# Designing a minibinder against Barstar

Target, Barstar from Actinomycetes: MDYLEIFKMARDRPRMLGLDGSFVAAAAFVNGCDAGNSWRLLDGFREWLATGLGDGANLSWQALVVRHSLSGGSPNSPAELVGEGENSVAVARLFELLEEFWEVRQKRSLAGIFAQYTKVFG

Starting binder: SNLTFAELLEDDDEDDDSDDAITRRHIKRKVRKHGPNYSSVTEFARVLQNGKNAPLAPRHGFTPGLLRRLAELVA

In silico complex, binder last:
């Protein structure tokens, strides 16, 4: 399965996939792809995102992506995104992070991602 | 009967480097960290899977995929 091509389409032509530009819709699409892959598509993503922030070991990957996308320590979750501008930034960041993540997982392995997570959070 | 924490955690030092074994060890670390607040591993898994407790799974660092695998370990 070529998820890089699917996620490039979601980023560049969201309406072809029924996506409306909101982060909630984009995140639901990604979550559906994960479910369709026996929940193994995103293995390590949450851990990698939290490790990159040094915080948020108690958060979902959706909340962590929102934290990665916006400065100033807020918003902390998808429900706190205000307006088209914040949603557009979070969506762009989501697909950027996913592309980077799969390269990282391929090169560092899942073991490497979990080891670093444990080093930071215990 | 309920699976105890000692029973779940006892046999995990194999040289298996598969993603499944790595993920299982990651799950057992979370169980070791959070599970003592519960009466058993089975109770811990049951509480996290209960829809009334939906925020607990992410608070303990469980994604849906990790939670499914925890359920498989305790079955």
């Amino acid at each position: 399965m070529d998820y890089l091509e699917i996620f490039k389409m979601a980023r560049d032509r969201p309406r072809m996939l029924g996506l409306d530009g909101s982060f909630v819709a984009a995140a639901a699409f990604v979550n559906g792809c994960d479910a369709g892959n026996s929940w193994r598509l995103l293995d390590g993503f949450r851990e990698w995102l939290a490790t990159g922030l040094g915080d948020g070991a108690n958060l979902s990957w959706q909340a962590l992506v929102v934290r990665h996308s916006l400065s100033g320590g807020s918003p902390n979750s998808p429900a706190e995104l205000v307006g088209e501008g914040e949603n557009s930034v979070a969506v762009a960041r989501l697909f950027e992070l996913l592309e980077e993540f799969w390269e990282v997982r391929q090169k560092r392995s899942l073991a490497g991602i979990f080891a670093q997570y444990t080093k930071v959070f215990g | 009967s309920n699976l105890t924490f000692a029973e779940l955690l006892e046999d995990d030092d194999e040289d298996d480097d598969s993603d499944d074994a790595i993920t299982r060890r990651h799950i057992k670390r979370k169980v070791r960290k959070h599970g003592p607040n519960y009466s058993s591993v089975t109770e811990f898994a049951r509480v996290l899977q209960n829809g009334k407790n939906a925020p607990l799974a992410p608070r303990h660092g469980f994604t849906p995929g990790l939670l499914r695998r925890l359920a498989e370990l305790v079955a």

All structures and binding outcomes here are computed; none comes from a measurement.

## Binder helices 2 and 4

Trial 1. Would Ile22→Phe loosen the binder's grip on Barstar?

Result: Yes, its predicted grip loosens greatly. Ile22, in binder helix 2, rests against Barstar's Ala111 and Phe114. With phenylalanine, no reliable binding arrangement emerges, perhaps because the ring is too bulky for this hydrophobic patch.

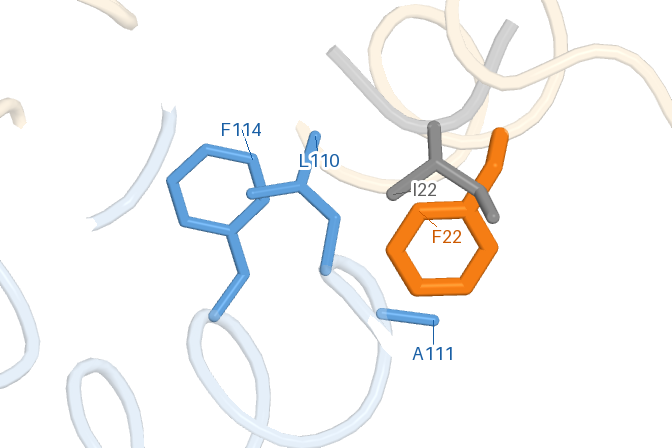
Ile22→Phe beside Barstar's Leu110, Ala111 and Phe114, with the old side chain gray, the new one orange and target residues blue. In every panel, a dashed line is a polar contact in that particular model; a bond that most other predictions lack is treated as absent in the text.

Trial 2. Does Ile22→Leu + Arg59→Asn leave affinity intact?

Result: No, predicted affinity drops sharply, and the binder's placement becomes uncertain. Leucine keeps position 22 hydrophobic but branches differently, while asparagine shortens and neutralizes a helix 4 side chain that grazes Barstar's Asn58. Either substitution could be responsible.

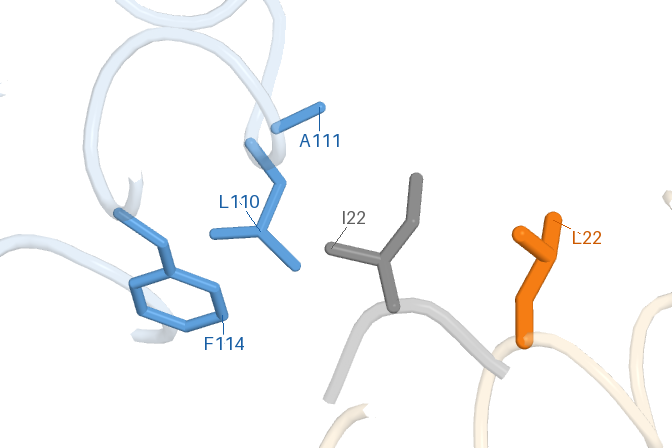
Ile22→Leu, overlaid on the earlier pose, with Barstar's Leu110, Ala111 and Phe114.

Trial 3. Would Arg59→Lys make binding weaker or stronger than in the best design so far?

Result: Probably neither; the predictions are roughly equal. Lysine brushes Barstar's Asn58 just as arginine does, and it is likewise long, flexible and positive. The starting design stays.

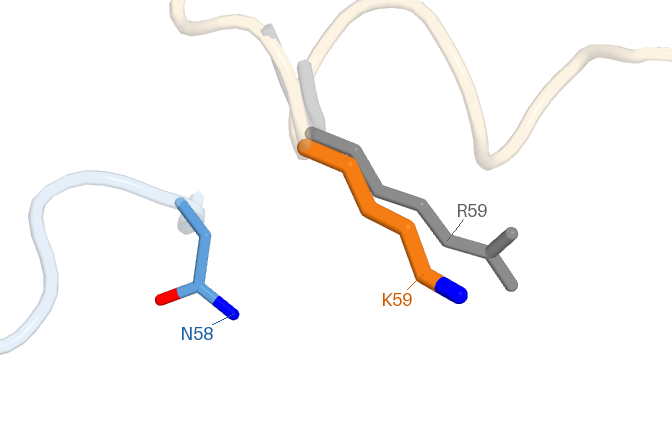
Arg59→Lys beside Barstar's Asn58.

## Binder helices 2 and 5

Trial 4. Is Asp19→Ile + Arg69→Tyr affinity-enhancing, affinity-reducing or neutral?

Result: Strongly affinity-reducing in the prediction, with no dependable complex. Binder Asp19 lies against Barstar's Leu110. Binder Arg69, in helix 5, forms a salt bridge with Barstar's Asp43 while touching the target's like-charged Arg40. Tyrosine cannot preserve that bridge, a plausible cost, though the two substitutions are not separated.

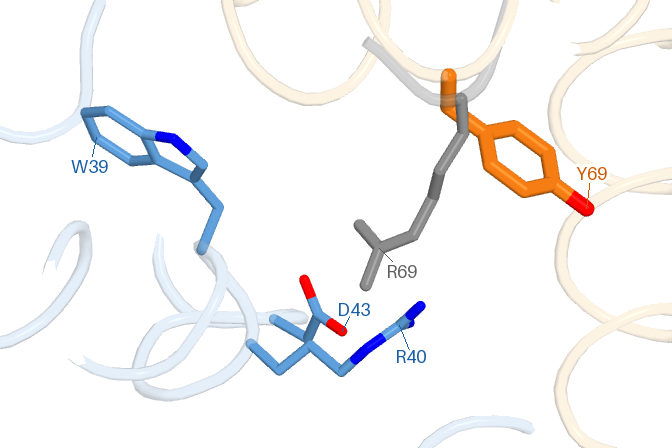
Arg69→Tyr, overlaid on the earlier pose, with Barstar's Trp39, Arg40 and Asp43.

Trial 5. Does the His26→Leu variant lose or gain affinity?

Result: It loses much of its predicted affinity, and its position on Barstar is unresolved. His26, in binder helix 2, hydrogen-bonds to Barstar's Glu47 and nestles against that residue, Phe114 and Tyr117. Leucine has neither polar atoms nor a flat ring, so it probably suits this mixed acidic and aromatic surface poorly.

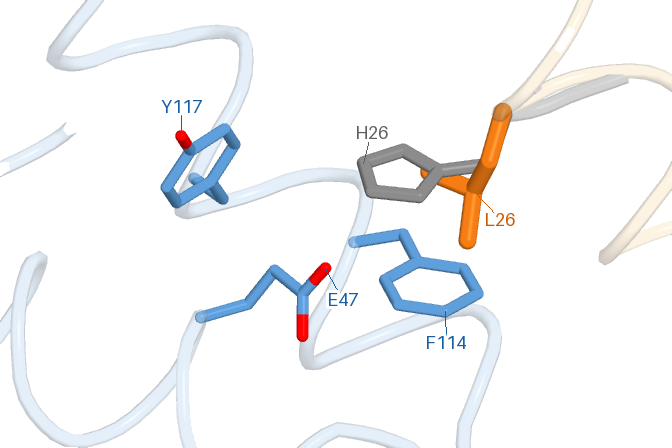
His26→Leu, overlaid on the earlier pose, with Barstar's Glu47, Phe114 and Tyr117.

Trial 6. If the Pro64→Ile variant were made, would it lose grip?

Result: Yes, its modelled grip is far looser, with no trustworthy fit. Pro64, in binder helix 5, sits against Barstar's Trp39. Proline rings stack well on aromatics and restrain the backbone, and isoleucine's hydrophobicity apparently cannot compensate.

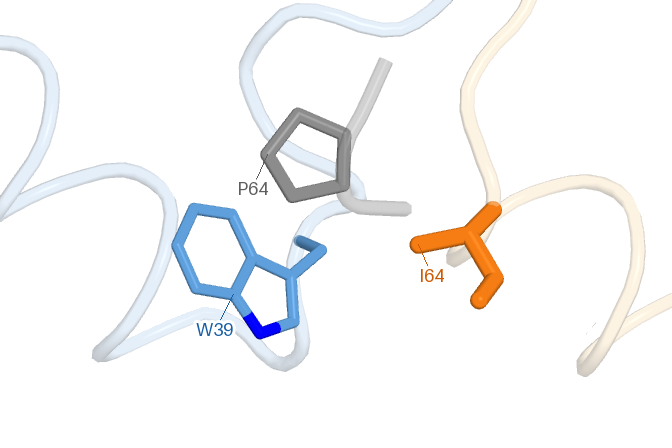
Pro64→Ile, overlaid on the earlier pose, with Barstar's Trp39.

Trial 7. Does Ile22→Met + Pro64→Trp preserve affinity?

Result: No, computed affinity drops steeply, and the new contacts cannot be assigned. Flexible methionine replaces the branched side chain on Barstar's Ala111 and Phe114, and a large indole replaces the compact ring on its Trp39. Either change of shape could spoil the fit.

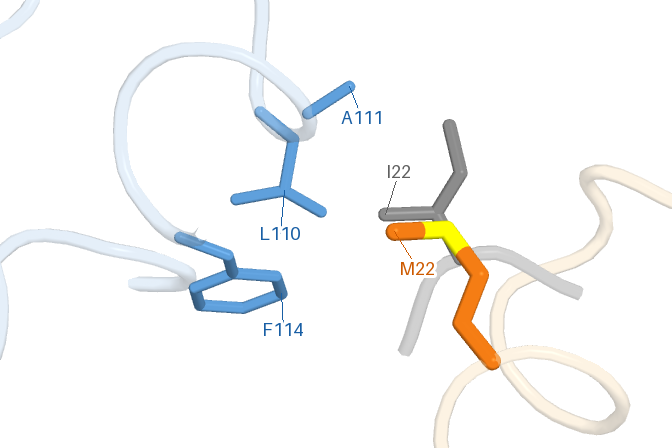
Ile22→Met, overlaid on the earlier pose, with Barstar's Leu110, Ala111 and Phe114.

## Binder helix 4 and the following loop

Trial 8. Would the Arg59→Phe variant bind more weakly or more strongly?

Result: Much more weakly, the prediction suggests, with no convincing bound arrangement. Arginine's glancing contact with Barstar's Asn58 hardly explains so large a loss. Since lysine is tolerated, binder position 59 may need positive charge or flexibility.

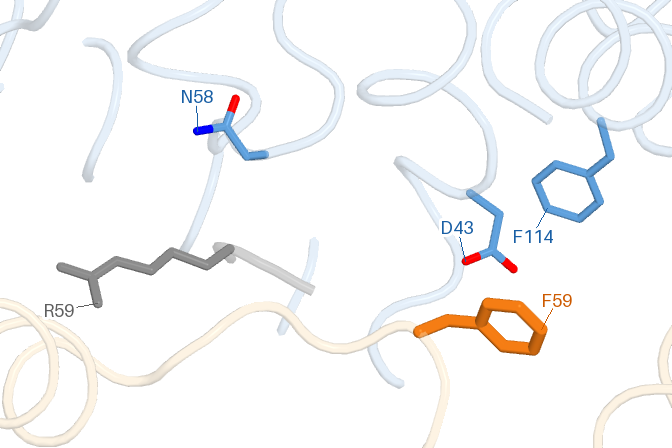
Arg59→Phe, overlaid on the earlier pose, with Barstar's Asp43, Asn58 and Phe114.

Trial 9. How would you classify Thr63→Tyr: affinity-enhancing, affinity-reducing or neutral?

Result: Affinity-reducing, by a large predicted margin. Binder Thr63, in a loop, leans on Barstar's Arg46. The variant cannot be placed reliably, possibly because tyrosine needs more room than threonine. The starting sequence remains the best design so far.

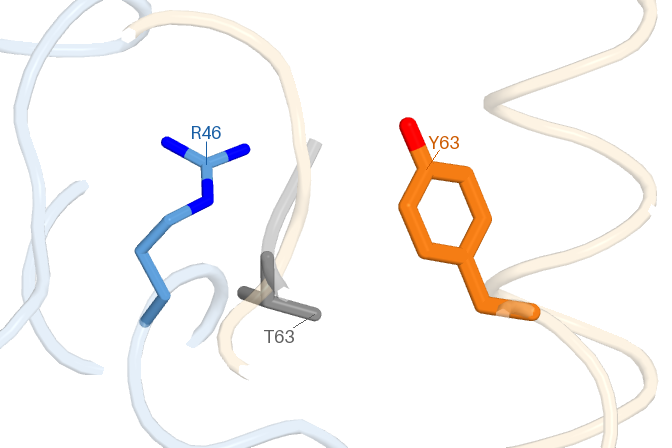
Thr63→Tyr, overlaid on the earlier pose, with Barstar's Arg46.

Trial 10. Can you tell whether the Pro58→Val variant loses or gains affinity?

Result: It gains a great deal of predicted affinity. Pro58, in binder helix 4, only skims Barstar's loop of Ala57, Asn58, Leu59 and Ser60, whereas valine settles against the last two. Its branched hydrophobic side chain probably fits better, and its backbone NH may help the helix. Val58 is carried forward.

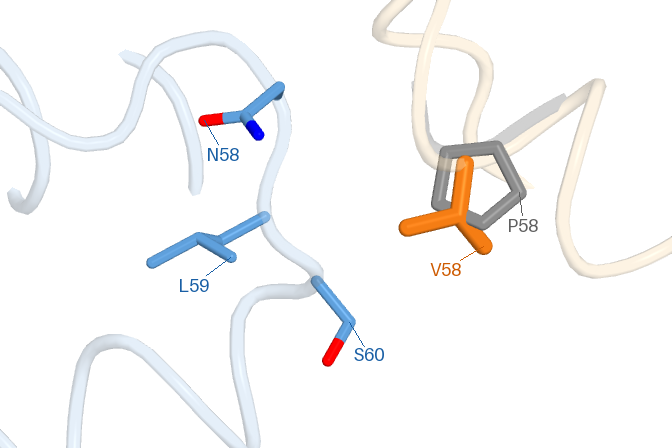
Pro58→Val beside Barstar's Asn58, Leu59 and Ser60.

Trial 11. Would adding Gly61→Glu loosen the binder's hold?

Result: Yes, the predicted hold loosens greatly. Binder Gly61 makes a backbone hydrogen bond to Barstar's Arg46; glutamate bonds to the target's Tyr117 instead. Binder Lys30 gains a salt bridge with target Glu47, and binder His60 gains a backbone hydrogen bond to target Arg46 and contact with target Leu59.

However, binder Val58 loses its packing against Barstar's Leu59 and Ser60, and binder Thr63 leaves Barstar's Arg46. The loop seems to rearrange, sacrificing more than it gains. Gly61 stays.

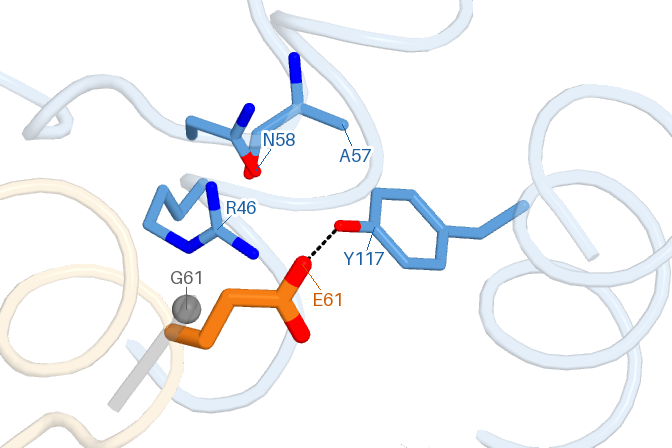
Gly61→Glu among Barstar's Arg46, Ala57, Asn58 and Tyr117.

## The interface rim and the scaffold behind it

Trial 12. Does Glu10→Leu + Gly51→Pro leave affinity intact?

Result: No, predicted affinity falls heavily, and the complex is poorly defined. Neither binder Glu10, in helix 1, nor binder Gly51, in a loop, consistently touches Barstar, so contacts do not explain this. Proline might distort the loop, but its effect is not isolated.

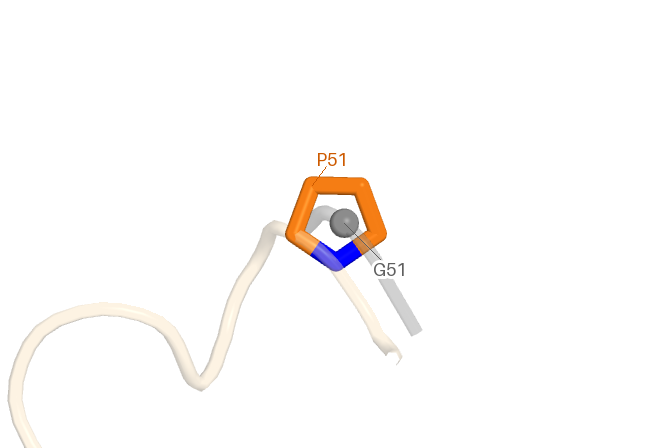
Gly51→Pro, overlaid on the earlier pose, with no target residue close enough to draw.

Trial 13. Would Pro36→Lys make binding weaker or stronger?

Result: Stronger, according to the prediction. This binder loop position has no lasting target contact before or after. Elsewhere, binder Lys33 regains the hydrogen bond to Barstar's Phe121 backbone seen in the starting design, while binder Gly61 loses its bond to target Arg46. The benefit may be indirect, through a freer loop. Lys36 joins Val58 in the best design so far.

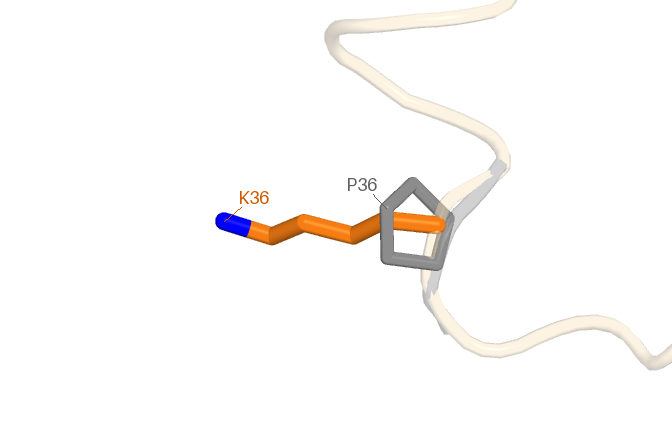
Pro36→Lys, with no target residue close enough to draw.

Trial 14. Is Leu9→Asp + Lys30→Leu affinity-enhancing, affinity-reducing or neutral?

Result: Affinity-enhancing, as modelled. Lys30, in binder helix 2, puts a positive charge near Barstar's Arg46; leucine removes it without making a steady contact. Relief of repulsion is a reasonable inference, but Asp9 in binder helix 1 could also contribute, although that position has no regular contact with Barstar. Both substitutions are kept.

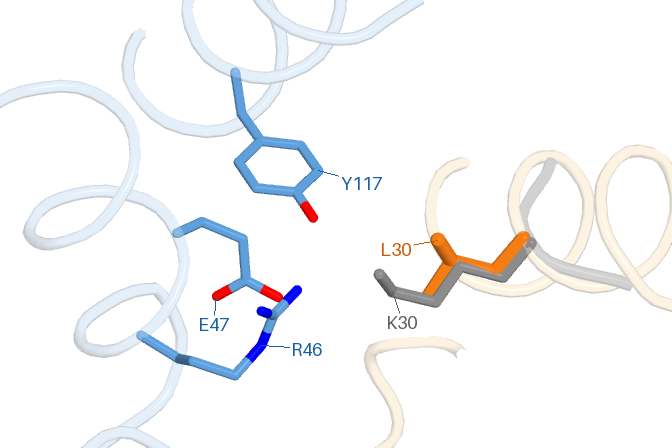
Lys30→Leu near Barstar's Arg46, Glu47 and Tyr117.

Trial 15. Does the Gln49→Asn + Leu73→Met variant lose or gain affinity relative to the best design so far?

Result: Neither; predicted affinity is about the same. These conservative substitutions, in binder helices 3 and 5, retain an amide and a hydrophobic side chain. Neither position engages Barstar steadily before or after, and the pair is not adopted.

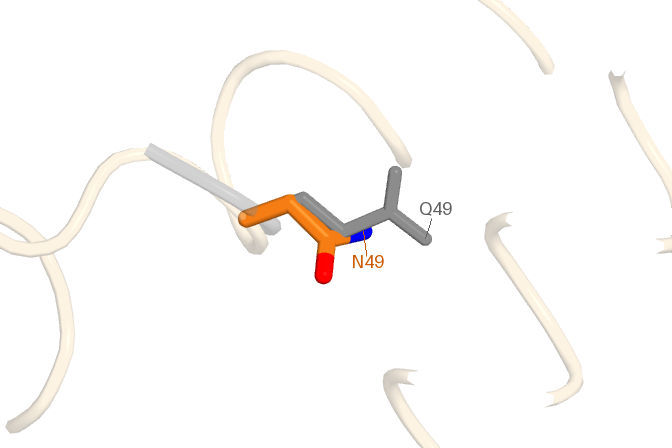
Gln49→Asn, with no target residue near enough to show.

Trial 16. With Leu73→Met alone, would the binder lose grip?

Result: No, its expected grip stays about the same. Leucine and methionine are similar in size, and neither keeps contact with Barstar here. Binder Leu73 is retained.

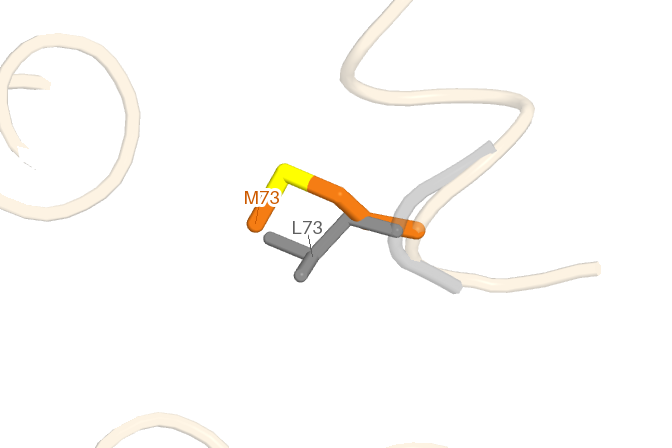
Leu73→Met, with no target residue near enough to show.

## The whole interface

The best design overall carries Leu9→Asp + Lys30→Leu + Pro36→Lys + Pro58→Val. It is predicted to bind far better than the start, with a confidently modelled interface.

Final binder: SNLTFAELDEDDDEDDDSDDAITRRHIKRLVRKHGKNYSSVTEFARVLQNGKNAPLAVRHGFTPGLLRRLAELVA

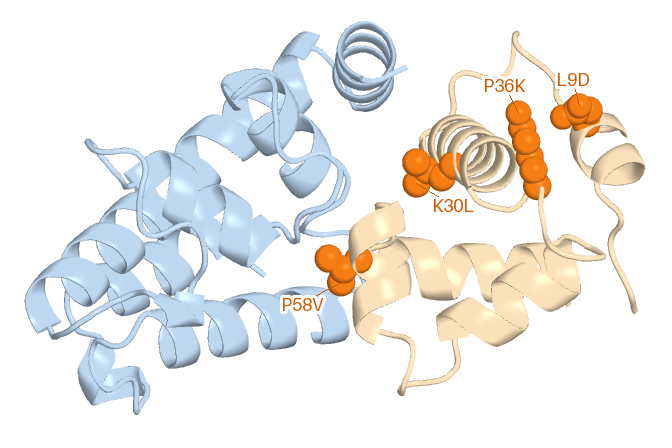
The final complex, with Barstar pale blue, the binder pale orange and side chains that differ from the start as orange spheres.

Along binder helix 2, the predictions favor isoleucine at 22, against Barstar's Leu110, Ala111 and Phe114, and histidine at 26, whose hydrogen-bonding ring meets the target's Glu47, Phe114 and Tyr117. Around them, binder Asp19 touches target Leu110, binder Asp20 pairs with target Arg40, and binder Arg29 hydrogen-bonds to target Thr118. Binder Lys33 bonds to the backbone of Barstar's Phe121 and Gly122.

Across helices 4 and 5 and their connecting loop, the predictions favor compact packing residues: Val58 on Barstar's Leu59 and Ser60, Thr63 on its Arg46, and Pro64 on its Trp39, which binder Arg68 also touches. They also favor arginine or lysine at binder position 59, glycine at 61 and lysine over proline at 36. Paired substitutions suggest, less firmly, keeping binder Arg69 opposite Barstar's Asp43 and leaving binder position 30 uncharged near Barstar's Arg46.

The predictions argue against the larger aromatic side chains tried at binder positions 22, 59 and 63, against replacing the binder's His26 or Pro64 ring with a branched hydrophobic group, and against gaining polar contacts at the expense of existing packing.